Designing a nanobody against an Enterobacter fimbrial protein

How does a binder grip a surface where greasy side chains lie among hydroxyls, acids and exposed backbone? Covering the nonpolar parts pays, but a polar group buried without a partner carries a cost. The strands and loops of this Enterobacter fimbrial protein set that problem for a 116-residue nanobody.

Target: MIIITPLFSFFASASSSHHLTGGDIHFYGSVVNAPCAIEAQSLHQSVMMDQVRAADFPSRGSWAAPKTFWIKLDNCSNTLFQFASVAFTGSIDANDPQVYKAGFGADSAKGMGIGIFDDKGNLIIPDSVPFSLYPVLDRKSVLYFTAKYRSVSENVVAGDASAAVNFSVIYQ

Starting nanobody: EVQLVESGGGLVQAGGSLRLSCAASGSTSGTLSMGWYRQAPGKQRVVVASINSAGVIKYSNSVKGRFTISRDNAKNTVYLQMNSLKPEDTAVYYCWLLRSKVLHYWGQGTQVTVSS

Structure prediction before any mutation:
Amino acid sequence: MIIITPLFSFFASASSSHHLTGGDIHFYGSVVNAPCAIEAQSLHQSVMMDQVRAADFPSRGSWAAPKTFWIKLDNCSNTLFQFASVAFTGSIDANDPQVYKAGFGADSAKGMGIGIFDDKGNLIIPDSVPFSLYPVLDRKSVLYFTAKYRSVSENVVAGDASAAVNFSVIYQ
Amino acid sequence: EVQLVESGGGLVQAGGSLRLSCAASGSTSGTLSMGWYRQAPGKQRVVVASINSAGVIKYSNSVKGRFTISRDNAKNTVYLQMNSLKPEDTAVYYCWLLRSKVLHYWGQGTQVTVSS
């Protein structure tokens, strides 16, 4: 007698530890009233900064590890607004209001922050009106930026140096 | 919801001065920045000056040395002192406010006209 019950293995059954053959699909999105839509990959992107050594910062205020990133605008109509700028917001470093705090938690880096530069090399001040203008092209526009680490103290201590930054696109 | 009300615009001769005020009311907690834009006829709206919650001030090159932005945090009010005005400063001046969570607001604007 083959008592082996192939029915032990029910797919989509909550009672079986062997088989789950289905799952959930979640759709996330939004509809906006704006001259452009922001491309989905730009809404929640991660920028992988290059690793830096504490020795790469010879003095307070030194910059290191430039990393280019961008925000893509899709489905643009440039009849009313021909330029855009981007405000960046986040946790500002306690010692340097020109950069974001880098590192959170017990093993985080100390004495460094992250600054964001426009495509002309100008620093974009956190939590501020952006002075950088980007042309809005019909259909698609790509807004380029550079992130850099900055030493904000005499002593840079190695550790995790991540930051979370929000952005807002301002059409002009 | 935030409401911005500009005042202090008007007609002035070249070389003169004006002081603009912008009062913010409503849900103003979490204000990150306030500033001034201007729009000349037939041109795009451009930033003139800003001040953020950390006190960092920035000016456009065309107004640096002539204009001074300041704020009164107790009144949620930003000011723009405009000295040595030129005909090219003629524009509608808009107050702008940035709140946390990427919300931003515009005022209705105040006209500044500088005659030669």

Numbering runs sequentially along each chain, without an antibody scheme. Every structure is computed, and every verdict on binding is a prediction from a modeled interface score, not a measurement. Each round alters the baseline, the best design so far, and substitutions always refer to the binder.

Round 1. What do L98F and V102P do in CDR3? Prediction: the pair strengthens binding and becomes the baseline. Leu98 lies against the target's Thr89 and Asp127, and the broader phenylalanine ring adds Ala87 and Val129. Proline at 102 still touches target Ser168 but gives up valine's backbone hydrogen bond to it and the contacts with Asn166 and Phe167. Elsewhere, binder Ser33 and Lys58 gain hydrogen bonds to the backbone of target Asp127 and Leu123, respectively. The ring's wider coverage may explain the gain, though neither substitution is tested alone.

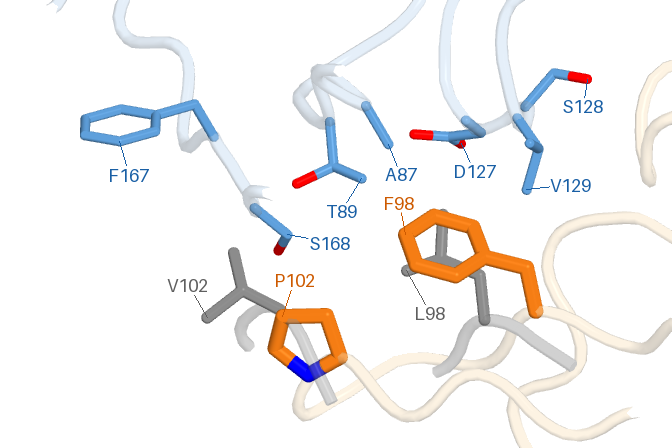
L98F and V102P near target Ala87, Thr89, Asp127, Val129 and Ser168, with old side chains gray, new ones orange and target residues blue. Only one of the repeated predictions is pictured each time, with dashes for its possible hydrogen bonds; the text goes by what most predictions agree on, which may be fewer bonds.

Round 2. How do two leucines fare, V56L in CDR2 and P102L in CDR3? Prediction: the variant is inferior by the score, and the baseline stays. Leu102 restores the backbone hydrogen bond to target Ser168 and the contacts with Asn166 and Phe167. However, Leu56 keeps only Ile125 of valine's two target partners, losing Pro97, and binder Phe98 lets go of Thr89, Asp127 and Val129. Those losses seem to outweigh the recovered bond.

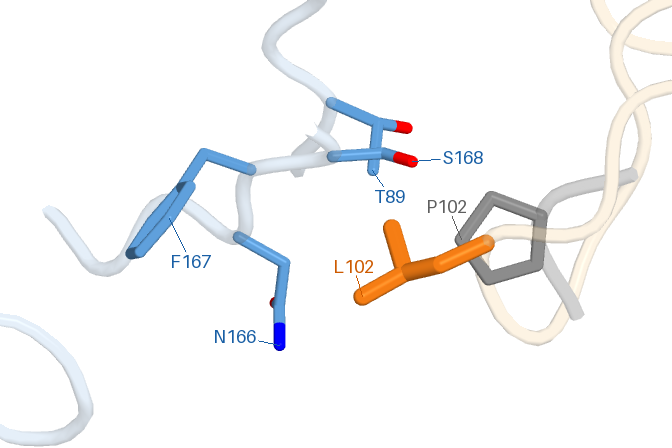
P102L with target Thr89, Asn166, Phe167 and Ser168.

Round 3. What follows from L32D in CDR1, Y59R in CDR2 and H104N in CDR3? Prediction: binding weakens greatly, and all three are dropped. No reliable bound arrangement emerges, so only the old contacts offer clues. Leu32 rests against target Asp127, where another carboxylate could be repelled. His104 covers target Val129 and Ile170, nonpolar partners that asparagine may suit less well. Tyr59 only grazes target Phe131. The blame cannot be divided among them.

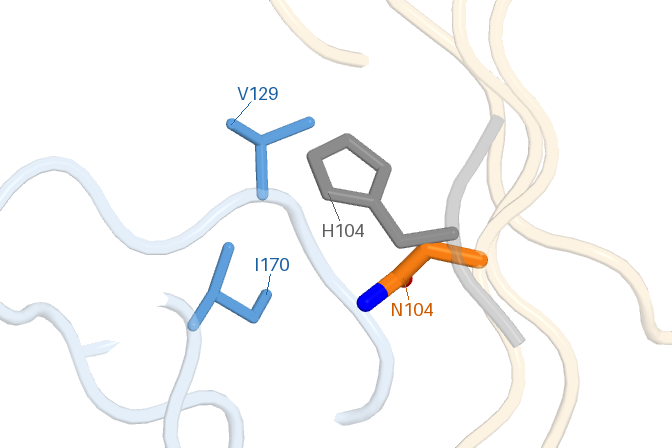
H104N with target Val129 and Ile170.

Round 4. What about L32I together with P102K? Prediction: this design is far inferior by the score and is set aside. Ile32 keeps leucine's contact with target Asp127 and adds Thr89, while Lys102 touches Ser168 as proline does. The losses lie elsewhere: binder Ser33 gives up its hydrogen bond to the Asp127 backbone, and Phe98 leaves Asp127 and Val129. Either substitution might be unsettling these neighbors.

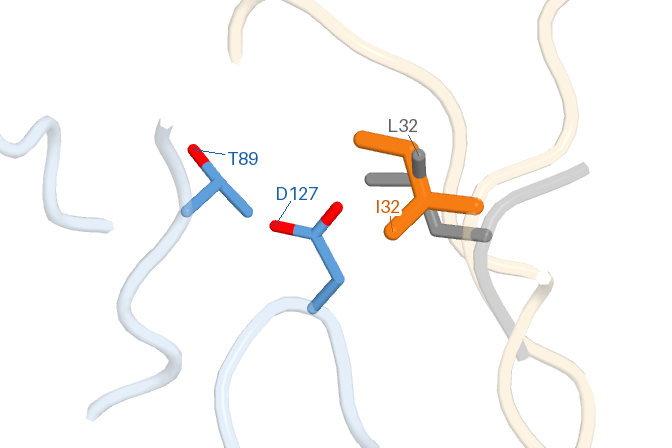
L32I with target Thr89 and Asp127.

Round 5. What happens when P102G removes the side chain altogether? Prediction: the score is about level, so proline stays. Glycine hardly reaches target Ser168. Binder Phe98 and His104 lose contact with target Val129, while framework Tyr37 and Val47 pick it up. Proline's ring therefore appears dispensable. Phe98 also leaves Asp127 here, a warning that its lost contacts cannot alone explain the earlier setbacks.

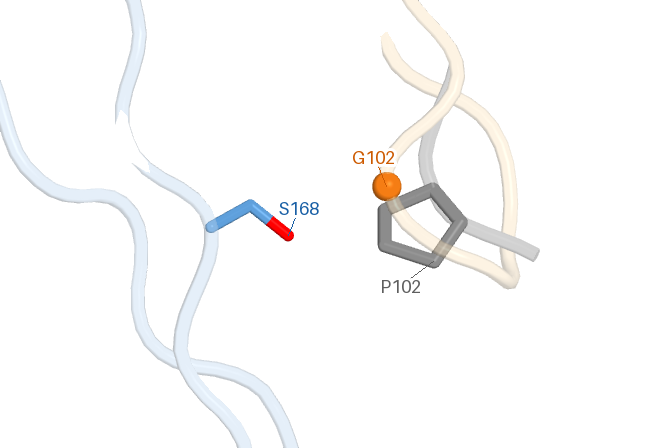
P102G with target Ser168.

Round 6. How does the site respond to S33H, F98Y and H104Y? Prediction: the trio weakens binding sharply and is discarded. The variant has no dependable pose. In the baseline, Ser33 sits against target Ser128 and bonds to the Asp127 backbone, Phe98 spans Ala87 to Val129 across strand and loop, and His104 meets Val129 and Ile170. All three replacements are larger, so crowding is plausible, but no single culprit is established.

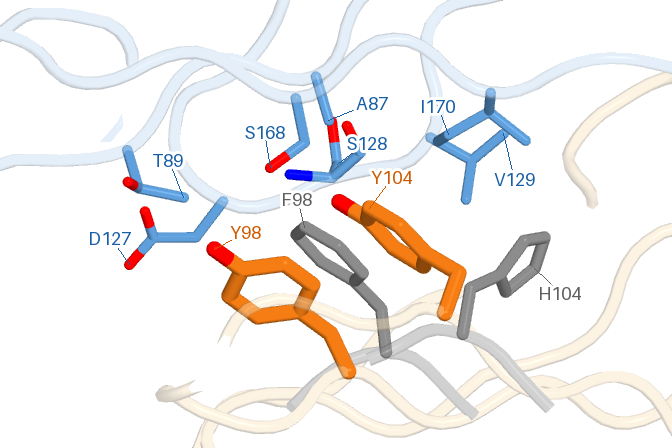
F98Y and H104Y with target Ala87, Thr89, Asp127, Val129 and Ile170.

Round 7. What comes of A54V and Y59F, both in CDR2? Prediction: the design is superior by the score and takes over as the baseline. Ala54 only brushes target Pro97, whereas valine reaches Ile92, pairing two branched hydrocarbon side chains. Phe59 remains as marginal to target Phe131 as tyrosine is, although binder Ser50 now contacts that ring. The new nonpolar contact at 54 is the likelier source of the gain.

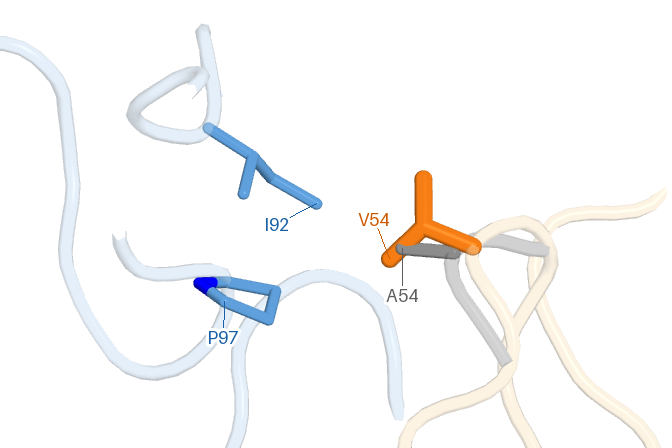
A54V with target Ile92 and Pro97.

Round 8. What if F59Y puts the hydroxyl back? Prediction: binding is essentially unchanged, and the baseline keeps Phe59. Either ring just skims target Phe131. Because this variant differs from the round 1 design only by A54V, it isolates valine as the useful half of round 7.

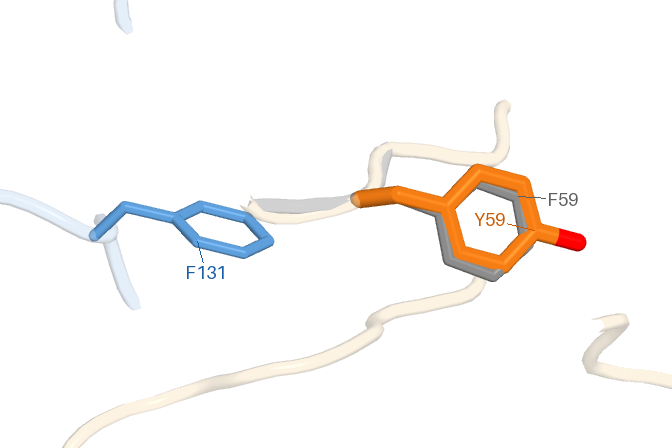
F59Y with target Phe131.

Round 9. What does S53R bring to CDR2? Prediction: the score holds roughly steady, and serine is retained. Ser53 scarcely meets target Asp127, while arginine forms a salt bridge with it. The cost of stripping water from both charges and restraining a flexible side chain may cancel the attraction. A new salt bridge need not improve a design.

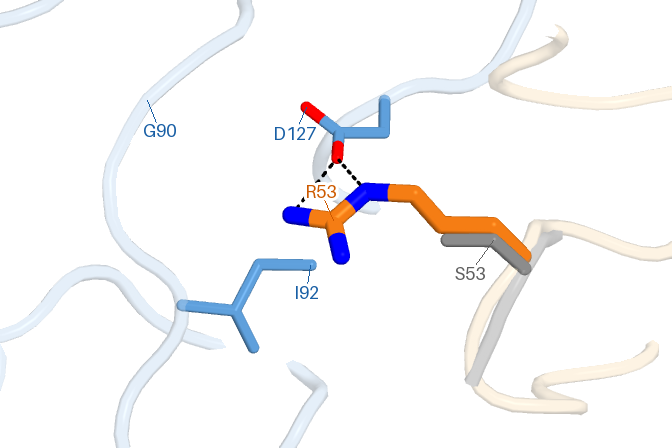
S53R with target Gly90, Ile92 and Asp127.

Round 10. Where do S33T and F59I lead? Prediction: to much weaker binding, so neither is kept. Thr33 preserves the hydrogen bond to the target's Asp127 backbone but loses serine's contact with Ser128. Ile59, like phenylalanine, is peripheral to target Phe131. Nearby, binder Ser50 and Ser60 both leave Phe131, and Lys58 loses its bond to the Leu123 backbone. Branching close to the backbone at either position could shift this face of the nanobody.

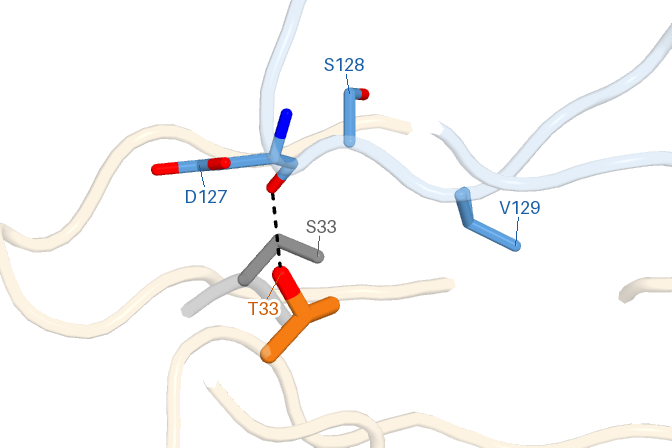
S33T with target Asp127, Ser128 and Val129.

Round 11. What is the effect of H104L alone? Prediction: it strengthens binding and enters the baseline. Histidine and leucine both lie against target Ile170, and framework Arg45 gains packing against target Gln172. With the partner at 104 unchanged, the likely explanation is chemical: leucine offers isoleucine a wholly nonpolar surface, with no ring nitrogens needing hydrogen bonds.

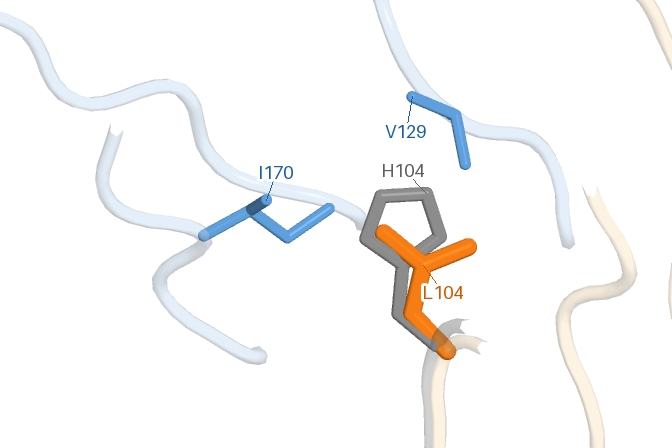
H104L with target Val129 and Ile170.

Round 12. How do V56Y and K58Y play out in CDR2? Prediction: the pair is inferior by the score and is not carried forward. Tyr56 keeps target Pro97 and Ile125 and adds Gln98. Tyr58 touches Ile125 and Phe131 but lacks lysine's hydrogen bond to the Leu123 backbone. Binder Ser33 also leaves Ser128, and Ser50 leaves Phe131. The added aromatic surface apparently fails to repay those losses.

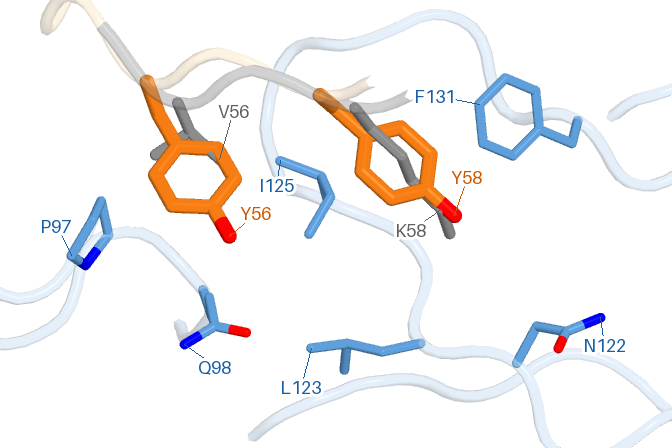
V56Y and K58Y with target Pro97, Gln98, Leu123, Ile125 and Phe131.

Round 13. What results from V54R and F59Y in CDR2, plus R99D in CDR3? Prediction: the combination is superior by the score, and all three join the baseline. Arg54 keeps valine's contact with target Ile92, adds Pro97 and hydrogen-bonds to the backbone of Asp93 and Ala94. Its long hydrocarbon stem and polar tip suit a loop offering both kinds of partner. Tyr59 stays marginal, and residue 99 makes no lasting target contact as arginine or aspartate. Arg54 is the most visible explanation, but an indirect effect of R99D cannot be excluded.

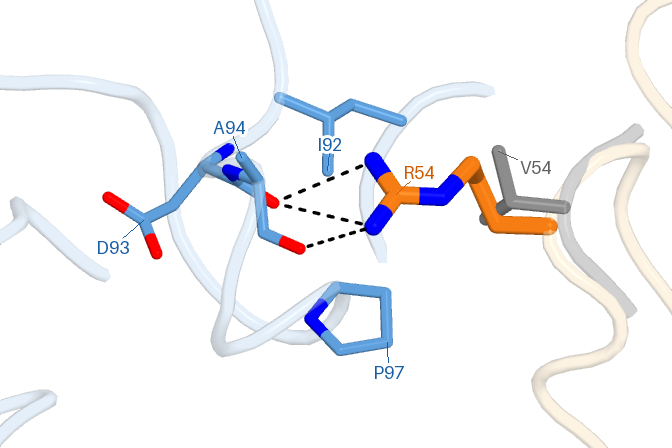
V54R with target Ile92, Asp93, Ala94 and Pro97.

Round 14. What does L104S do? Prediction: it weakens binding by a wide margin, so leucine remains. Leu104 covers target Ile170, while serine makes no stable contact. Hydrogen bonds also rearrange, with binder Ser33 switching from the Asp127 backbone to that of Val129, and Asn52 replacing Ser50 as the partner of target Ser128. Serine is probably too short and polar for this patch, which fits leucine's advantage over histidine.

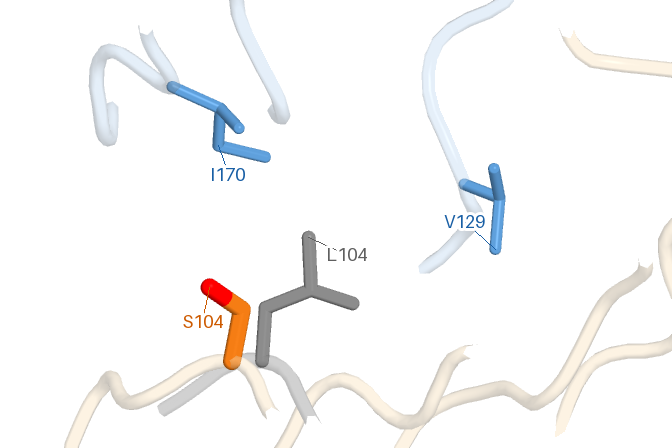
L104S with target Val129 and Ile170.

Round 15. How do S33D and Y59F turn out? Prediction: the variant is far inferior by the score, and the baseline stands. No trustworthy pose is found. The two rings at 59 are interchangeable in round 8, so suspicion falls on Asp33. It replaces the small serine bonded to the target's Asp127 backbone and would bring a negative charge close to that acidic residue.

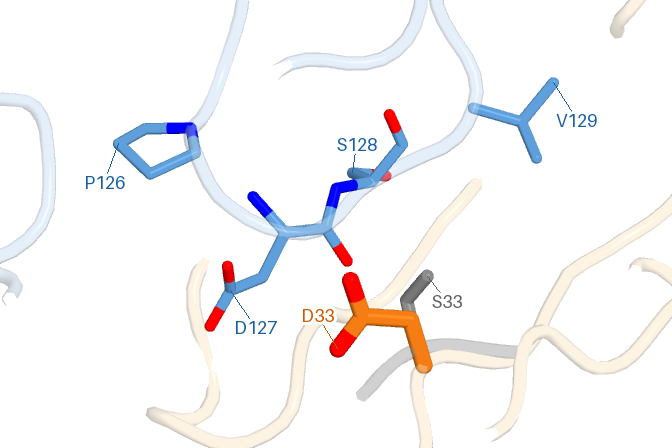
S33D, laid onto the baseline's pose, with target Pro126, Asp127, Ser128 and Val129.

The best design overall comes from round 13 and carries A54R, L98F, R99D, V102P and H104L relative to the start. It is far superior to the starting nanobody by the score, and its interface is modeled with confidence.

Final nanobody: EVQLVESGGGLVQAGGSLRLSCAASGSTSGTLSMGWYRQAPGKQRVVVASINSRGVIKYSNSVKGRFTISRDNAKNTVYLQMNSLKPEDTAVYYCWLFDSKPLLYWGQGTQVTVSS

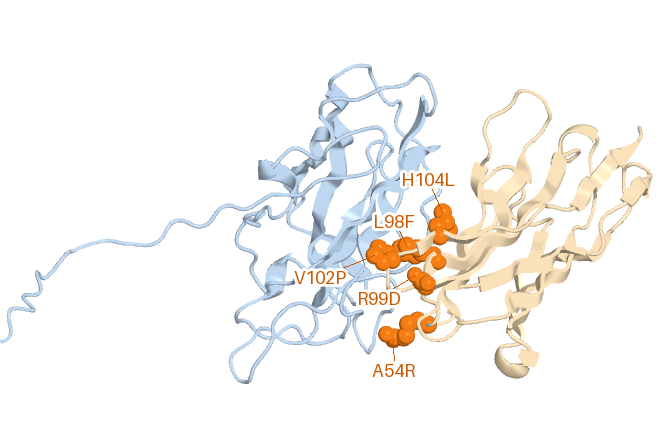
The final complex, with the target pale blue, the binder pale orange and side chains that differ from the start as orange spheres.

What does this target want? The predictions favor nonpolar cover from CDR3, with leucine at 104 on target Ile170 (the best-isolated preference), Phe98 across Ala87, Thr89 and Asp127 to Val129, and Trp96 on Val129. They favor a side chain at 54 that reaches target Ile92, either valine or an arginine that also bonds to the neighboring backbone.

Around the target stretch from Leu123 to Phe131, the favored design keeps its original residues. Ser33, Ser50 and Asn52 supply compact hydrogen-bonding groups, Leu32 and Val56 supply modest nonpolar bulk, and Lys58 reaches the Leu123 backbone. Position 59 accepts phenylalanine or tyrosine, 102 accepts proline or glycine, and a salt bridge from 53 brings no clear benefit. The predictions argue against serine at 104 and, less directly because the substitutions come in groups, against acids at 32 or 33, anything larger than serine at 33, and extra bulk at 56 and 58.